# An antibody Fv against an F420-dependent oxidoreductase

The site on this target mixes greasy side chains with charged ones, spread over strands, loops and the start of a helix. A binder must cover the nonpolar surface without stripping water from charges it cannot pair. The target is a TIGR03667 family PPOX class F420-dependent oxidoreductase from unclassified Chloroflexota, possibly just one domain of it.

Target: MSEKLEKRLQEEAICWLTTVRQDGLPQPTPVWFLWQEGIFLIYSQPHARKVRNIRANPRVAINLNSDEWSNEVAIFYGRASLDFQPTPAHQVEAYLAKYRQGVADLGITPEEMAGEYSTAIWVVPDFVREE

Starting Fv: VH: DVQLQESGPSLVKPSQTLSLTCSVTGDSHRILYLSWIRKFPGNRLEYMGYVYTSGGAKYNPSLKSRISITRDTSKNQYYLDLNSVTTEDTATYYCANAFGYYWGQGTLVTVSA VL: DIVLTQSPATLSVTPGNSVSLSCRASQSVSQLLHWYQQKSHESPRLLIKFANELDSGIPSRFSGSGSGTDFTLSINSVETEDFGMYFCQQILRYPHTFGGGTKLEIK

Predicted starting complex, target first:
Amino acid sequence: MSEKLEKRLQEEAICWLTTVRQDGLPQPTPVWFLWQEGIFLIYSQPHARKVRNIRANPRVAINLNSDEWSNEVAIFYGRASLDFQPTPAHQVEAYLAKYRQGVADLGITPEEMAGEYSTAIWVVPDFVREE
Amino acid sequence: DVQLQESGPSLVKPSQTLSLTCSVTGDSHRILYLSWIRKFPGNRLEYMGYVYTSGGAKYNPSLKSRISITRDTSKNQYYLDLNSVTTEDTATYYCANAFGYYWGQGTLVTVSA
Amino acid sequence: DIVLTQSPATLSVTPGNSVSLSCRASQSVSQLLHWYQQKSHESPRLLIKFANELDSGIPSRFSGSGSGTDFTLSINSVETEDFGMYFCQQILRYPHTFGGGTKLEIK
């Protein structure tokens, strides 16, 4: 994993989390994320489709956006773990610092965001494809 | 799958540097980061540190002044150097995938005068 | 550092009986906790990942539970090959510390 990719993981606001429905259909969704010590932290609504998918199948993929010509490809393959009583998002200093403006743009308080997005998804990568 | 194998000396004298190599073979998948772990006599496990494939490393604070973990991208090898060893560094040393899915077989290193 | 305290230190059991092993964290690790078995002269073997997910090839008599600070490894109907050391490890916060271990031995 390159130093450039590490910087992208720290700075980029959105990644795409792909989960799998029980019928096998892969479902990519854009999510906020915090990359911390080799792990993705994502907060979700408790009843979101991605949460239901992960309960049935914890295998997931995460990709970052690429440039116009697909010269910056990063795809992580790994497993998701659900926590329904996590440390609330507004109490995770690095997460709040990363998304303070995004929370404000949604017109809600950090406490309201944490109350609505009260399920944590920890994605532990097994490997990465970087091109 | 990934295969990990430790190599290096089994005997090191006090005050010397312990140097070990972890060779990675098998699956074409990339390892995100590789860690070194040791097991002391008496069955205590200590997480020593890790290195990202990008070259960044992080060390257990108890070892920070003595430890270096590095890699050679061309050889798919990872290295542990532990300086100024004492008999208390006698342990079985393992390399492992960062999240413990794959472990090497381990190599016993004895530090003795 | 997050300290993991395993209890008991030694657990004697007659094969066929069931046991539970405890791992307690000094602060929450969510579900980012693994369980390993280690027999003499072998590498640690991953049993349970993420507190409750059985690793591939591990017998179904093993199970894990817990979240936050309190975790349990359960072995239903202990078999003779189950004797050895058991360790927990948290992977949330560096350093990824291990518990002190529980020795499972024949009664």

Residues are numbered sequentially along each chain, and those without a chain label belong to the target. All structures and binding outcomes here are computed, not measured in a laboratory. Each mutant is made from, and compared with, the best design so far: the incumbent.

## 1. Heavy-chain positions 97 and 99

Heavy-chain asparagine 97 to isoleucine accompanies heavy-chain phenylalanine 99 to valine. The asparagine has no lasting target contact, while the phenylalanine rests against Gly38, Ile39 and Val124. The predicted hold is far looser.

No reliable pose emerges. Valine may be too small for this nonpolar patch, though either edit could be responsible.

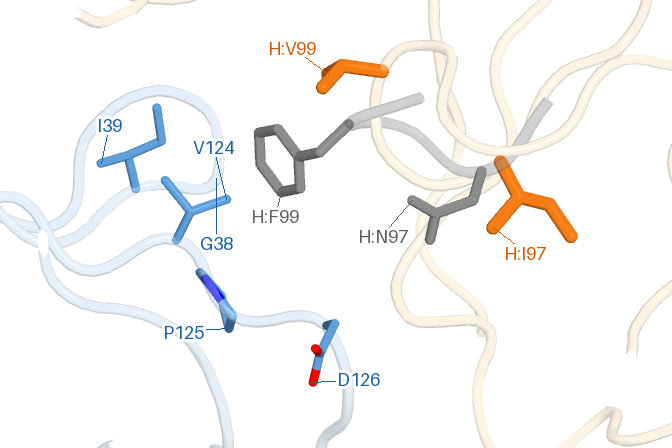
Heavy-chain phenylalanine 99 to valine and asparagine 97 to isoleucine near Gly38, Ile39 and Val124, with old side chains gray, new ones orange and target residues blue. Throughout, dashed lines are the polar contacts of just the one model drawn; the discussion ignores those that don't recur across predictions.

## 2. Light-chain positions 31 and 93

Light-chain glutamine 31 to phenylalanine replaces a hydrogen-bond partner of Ser81, and light-chain arginine 93 to lysine alters a residue that grazes Glu37. In the model, the pair appears to impair binding severely.

Again the pose is uncertain. Losing the polar partner of Ser81 is a plausible cause, but is not tested alone.

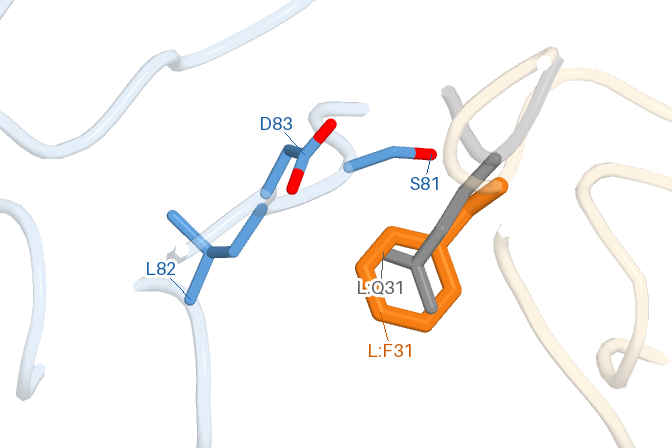
Light-chain glutamine 31 to phenylalanine beside Ser81 and Asp83.

## 3. Light-chain position 30

The edit is light-chain serine 30 to isoleucine. The serine hydrogen-bonds to Asp83 and touches Trp122. The modeled complex suggests tighter binding, and this mutant becomes the incumbent.

Isoleucine lies against both residues without the hydrogen bond. Covering the tryptophan ring with a larger hydrocarbon probably outweighs that loss. Nearby, light-chain Gln31 loses its bond to Ser81, and light-chain Leu32 shifts from Trp122 to Val124.

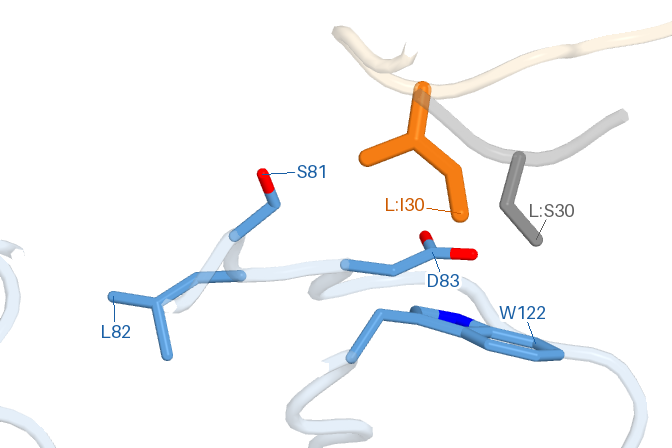
Light-chain serine 30 to isoleucine beside Asp83 and Trp122.

## 4. Heavy-chain 32 and light-chain 31

Heavy-chain leucine 32 to isoleucine reshapes a contact with Pro125 and Val128. Light-chain glutamine 31 to aspartate changes a residue that now only brushes Arg79 and Ser81. Against the incumbent, predicted binding is stronger, and both edits are kept.

The isoleucine meets Pro125 and Phe127, while the aspartate forms a salt bridge with Arg79 and hydrogen-bonds to Ser81. Charge pairing is an attractive explanation, though the credit cannot be divided.

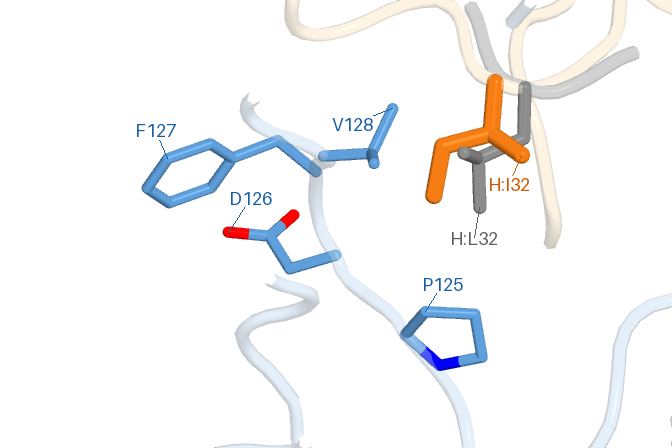
Heavy-chain leucine 32 to isoleucine near Pro125, Phe127 and Val128.

## 5. Heavy-chain 32 and light-chain 50

Heavy-chain isoleucine 32, against Pro125 and Phe127, goes to tryptophan. Light-chain phenylalanine 50, against Arg79 and Val124, goes to valine. For predicted binding, the combination is highly detrimental.

Tryptophan reaches additionally to Met1, Trp35 and Asp126, but valine loses Val124. Crowding at one position or a gap at the other could explain the result.

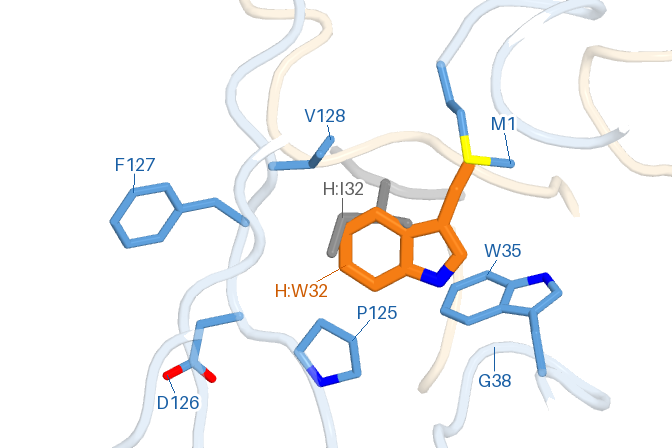
Heavy-chain isoleucine 32 to tryptophan among Met1, Trp35, Pro125 and Phe127.

## 6. Heavy-chain 32 and light-chain 50

Heavy-chain isoleucine 32 to alanine and light-chain phenylalanine 50 to asparagine alter the same contacts, with Pro125 and Phe127 and with Arg79 and Val124 respectively. The computed outcome is a large loss.

Alanine only skims Asp126, and asparagine retains just Arg79. Both edits remove nonpolar surface, which likely leaves the target poorly covered.

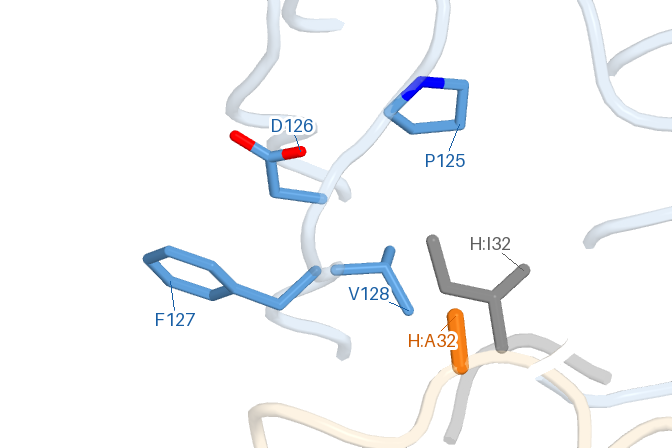
Heavy-chain isoleucine 32 to alanine near Pro125, Asp126 and Phe127.

## 7. Heavy-chain position 56

Heavy-chain glycine 56 to threonine adds a side chain where there is no persistent contact. The predicted hold is neither appreciably tighter nor looser, so the incumbent stays.

Threonine touches and hydrogen-bonds to Glu6. That bond may merely repay the cost of displacing water from the carboxylate.

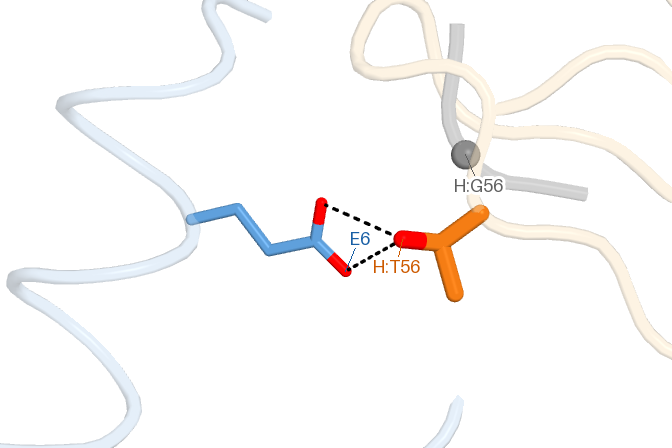
Heavy-chain glycine 56 to threonine beside Glu6.

## 8. Light-chain position 32

Light-chain leucine 32 to arginine replaces a residue in light contact with Ser81, Trp122 and Val124. As modeled, it appears to impair binding greatly.

Arginine lies against Ser81 and Trp122 but gains no salt bridge, suggesting an unpaired charge in a largely nonpolar spot. Heavy-chain Tyr52 and Ser54 also lose hydrogen bonds to the target.

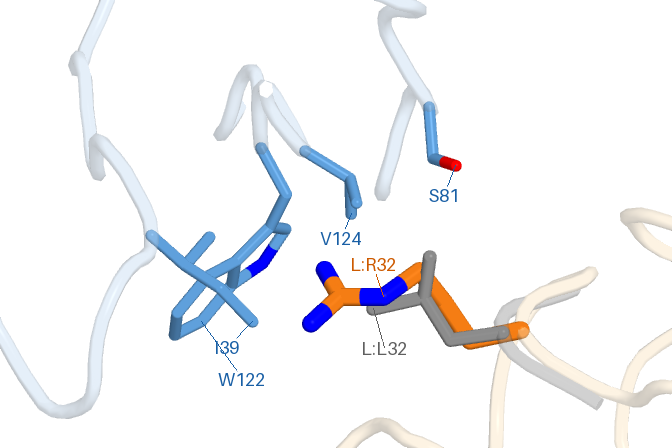
Light-chain leucine 32 to arginine near Ser81, Trp122 and Val124.

## 9. Heavy-chain 29, light-chain 50 and 92

Heavy-chain histidine 29 to tyrosine, light-chain phenylalanine 50 to tryptophan and light-chain leucine 92 to arginine come together. The histidine grazes Phe127 and Val128, the phenylalanine covers Arg79 and Val124, and the leucine meets Trp122. The modeled complex suggests much looser binding.

Tyrosine contacts Phe127, tryptophan keeps both partners, and arginine trades Trp122 for a salt bridge with Asp83. Light-chain Glu53 loses its bridge to Arg79. Uncovering Trp122 or crowding Arg79 may be the cost.

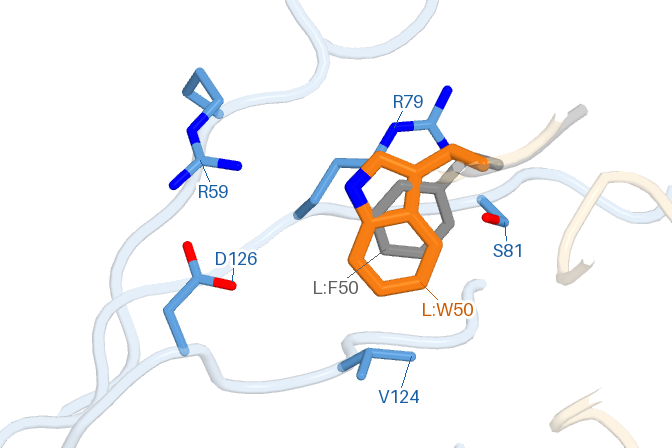
Light-chain phenylalanine 50 to tryptophan beside Arg79 and Val124.

## 10. Heavy-chain 101, light-chain 50 and 92

The edits are heavy-chain tyrosine 101 to threonine, light-chain phenylalanine 50 to tyrosine and light-chain leucine 92 to glycine. The old residues respectively skim Asp126, cover Arg79 and Val124, and meet Trp122. Relative to the incumbent, predicted binding is weaker.

The new tyrosine preserves both contacts, but threonine and glycine make no stable ones. Lost cover on Trp122 is again a candidate cause.

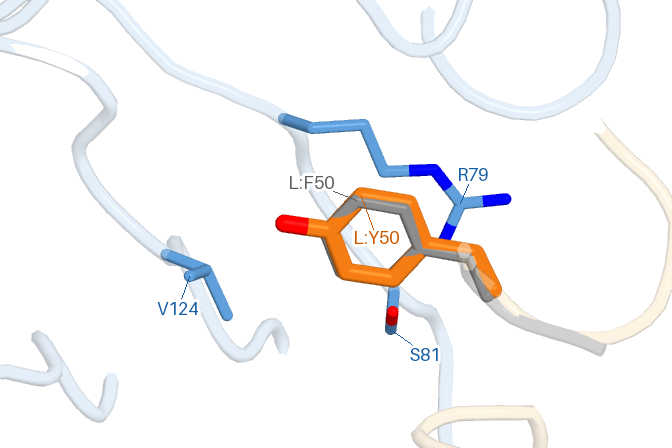
Light-chain phenylalanine 50 to tyrosine beside Arg79 and Val124.

## 11. Light-chain position 50

Light-chain phenylalanine 50 to glutamate, made alone, replaces the ring against Arg79 and Val124. In the prediction, it is strongly detrimental to binding.

Glutamate still touches both, and adds a salt bridge and a backbone hydrogen bond with Arg79. That arginine already has acidic partners in light-chain Asp31 and Glu53, so another charge probably offers less than a ring that also shields Val124.

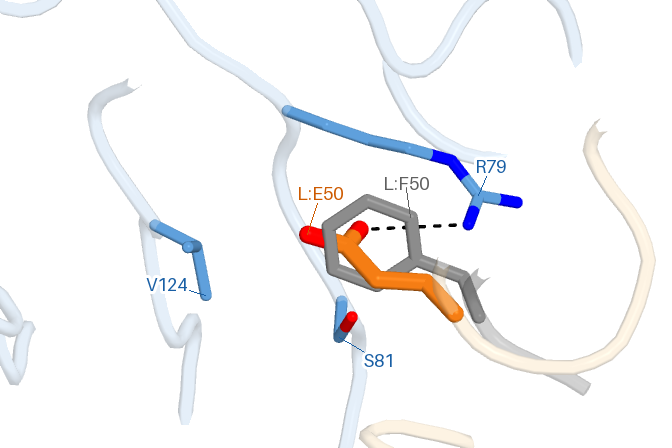
Light-chain phenylalanine 50 to glutamate near Arg79, Ser81 and Val124.

## 12. Heavy-chain 30 and 32, light-chain 50

Heavy-chain arginine 30 to threonine replaces a residue that bridges to Asp126 and touches Phe127. With it come heavy-chain isoleucine 32 to valine, at Pro125 and Phe127, and light-chain phenylalanine 50 to leucine, at Arg79 and Val124. The predicted outcome is a loss.

Threonine makes no lasting contact, valine meets Trp35 instead, and leucine keeps both partners. A weakened grip on the target's last strand may contribute.

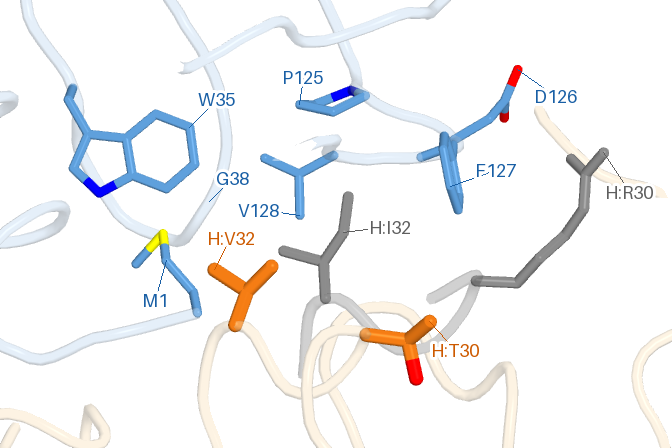
Heavy-chain isoleucine 32 to valine and arginine 30 to threonine near Trp35, Asp126 and Phe127.

## 13. Heavy-chain 32 and light-chain 50

Heavy-chain isoleucine 32 to valine, at Pro125 and Phe127, now joins light-chain phenylalanine 50 to methionine, at Arg79 and Val124. The computed hold is much looser.

Valine shifts to Met1 and Trp35, while methionine retains the ring's partners. The contacts do not explain why this mutant fares worse than the previous one.

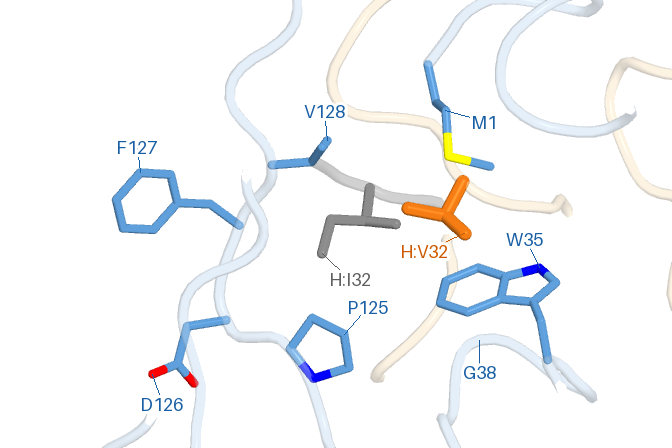
Heavy-chain isoleucine 32 to valine among Met1, Trp35, Pro125 and Phe127.

## 14. Heavy-chain 54 and light-chain 93

Heavy-chain serine 54 to leucine replaces a residue that touches Glu3 and hydrogen-bonds to Glu6 and the Met1 backbone. Light-chain arginine 93 to alanine shortens one that grazes Glu37. Modeled binding appears essentially unaffected, and neither edit is kept.

Leucine contacts both helix glutamates and bonds to Glu6 through its backbone, while alanine still skims Glu37. Neither original side chain seems essential.

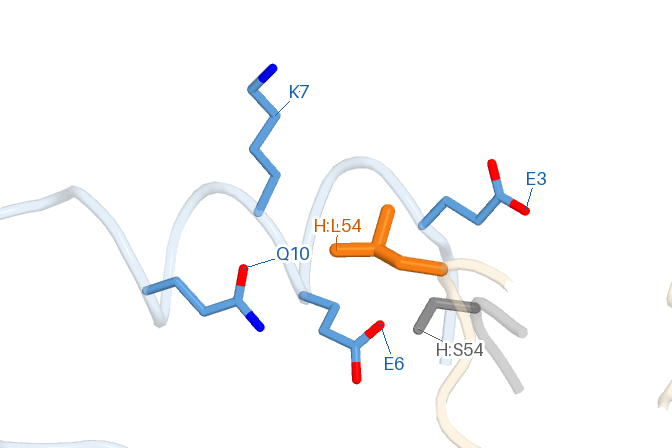
Heavy-chain serine 54 to leucine near Glu3 and Glu6, with the old binder laid onto the new pose.

## 15. Heavy-chain 29 and 56, light-chain 96

Heavy-chain histidine 29 to arginine changes a residue that brushes Phe127 and Val128. Heavy-chain glycine 56 to threonine and light-chain histidine 96 to arginine change residues without regular contacts. The modeled complex suggests tighter binding, and all three edits are kept.

Heavy-chain Arg29 lies along Phe127 and Val128, forming a backbone-to-backbone hydrogen bond with the latter. Threonine again bonds to Glu6. Light-chain Arg96 hydrogen-bonds to the Glu37 backbone, a contact that light-chain Tyr94 gives up. Since threonine alone is neutral, one or both arginines probably contribute.

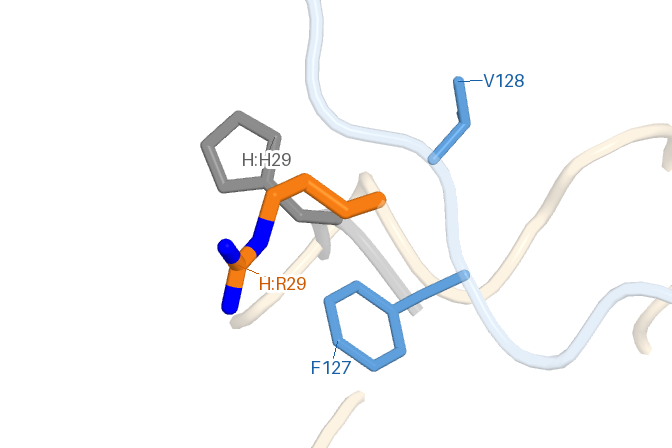
Heavy-chain histidine 29 to arginine beside Phe127 and Val128.

## What this target asks of a binder

The last mutant is the best overall, with a confidently modeled interface and far better predicted binding than the start. It carries light-chain Ile30, Asp31 and Arg96, and heavy-chain Arg29, Ile32 and Thr56.

Final Fv: VH: DVQLQESGPSLVKPSQTLSLTCSVTGDSRRIIYLSWIRKFPGNRLEYMGYVYTSGTAKYNPSLKSRISITRDTSKNQYYLDLNSVTTEDTATYYCANAFGYYWGQGTLVTVSA VL: DIVLTQSPATLSVTPGNSVSLSCRASQSVIDLLHWYQQKSHESPRLLIKFANELDSGIPSRFSGSGSGTDFTLSINSVETEDFGMYFCQQILRYPRTFGGGTKLEIK

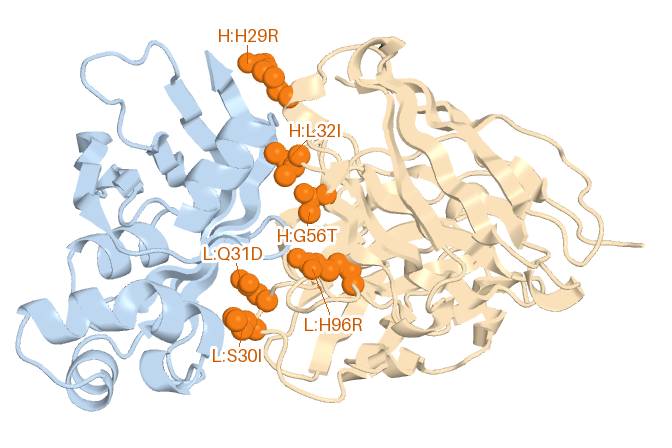
The final complex, with the target pale blue, the binder pale orange and side chains that differ from the start as orange spheres.

The predictions favor nonpolar cover along the target's strands: light-chain Ile30, Leu32 and Leu92 at Trp122, light-chain Phe50 and Ile91 with heavy-chain Phe99 at Val124, and heavy-chain Ile32 at Pro125 and Phe127. Around these, the favored design pairs Arg79 with light-chain Asp31 and Glu53, Asp126 with heavy-chain Arg30, and Glu37 with heavy-chain Lys58. Arginines at heavy-chain 29 and light-chain 96 add backbone contacts, while heavy-chain 54 and 56, facing the helix, seem tolerant. Many of these preferences rest on combined edits or modeled contacts alone.

The predictions disfavor arginine at light-chain 32 and glutamate at light-chain 50. Indeed, every mutant that replaces light-chain Phe50 scores worse, though usually alongside other edits. Trading nonpolar cover for a salt bridge is the move to avoid.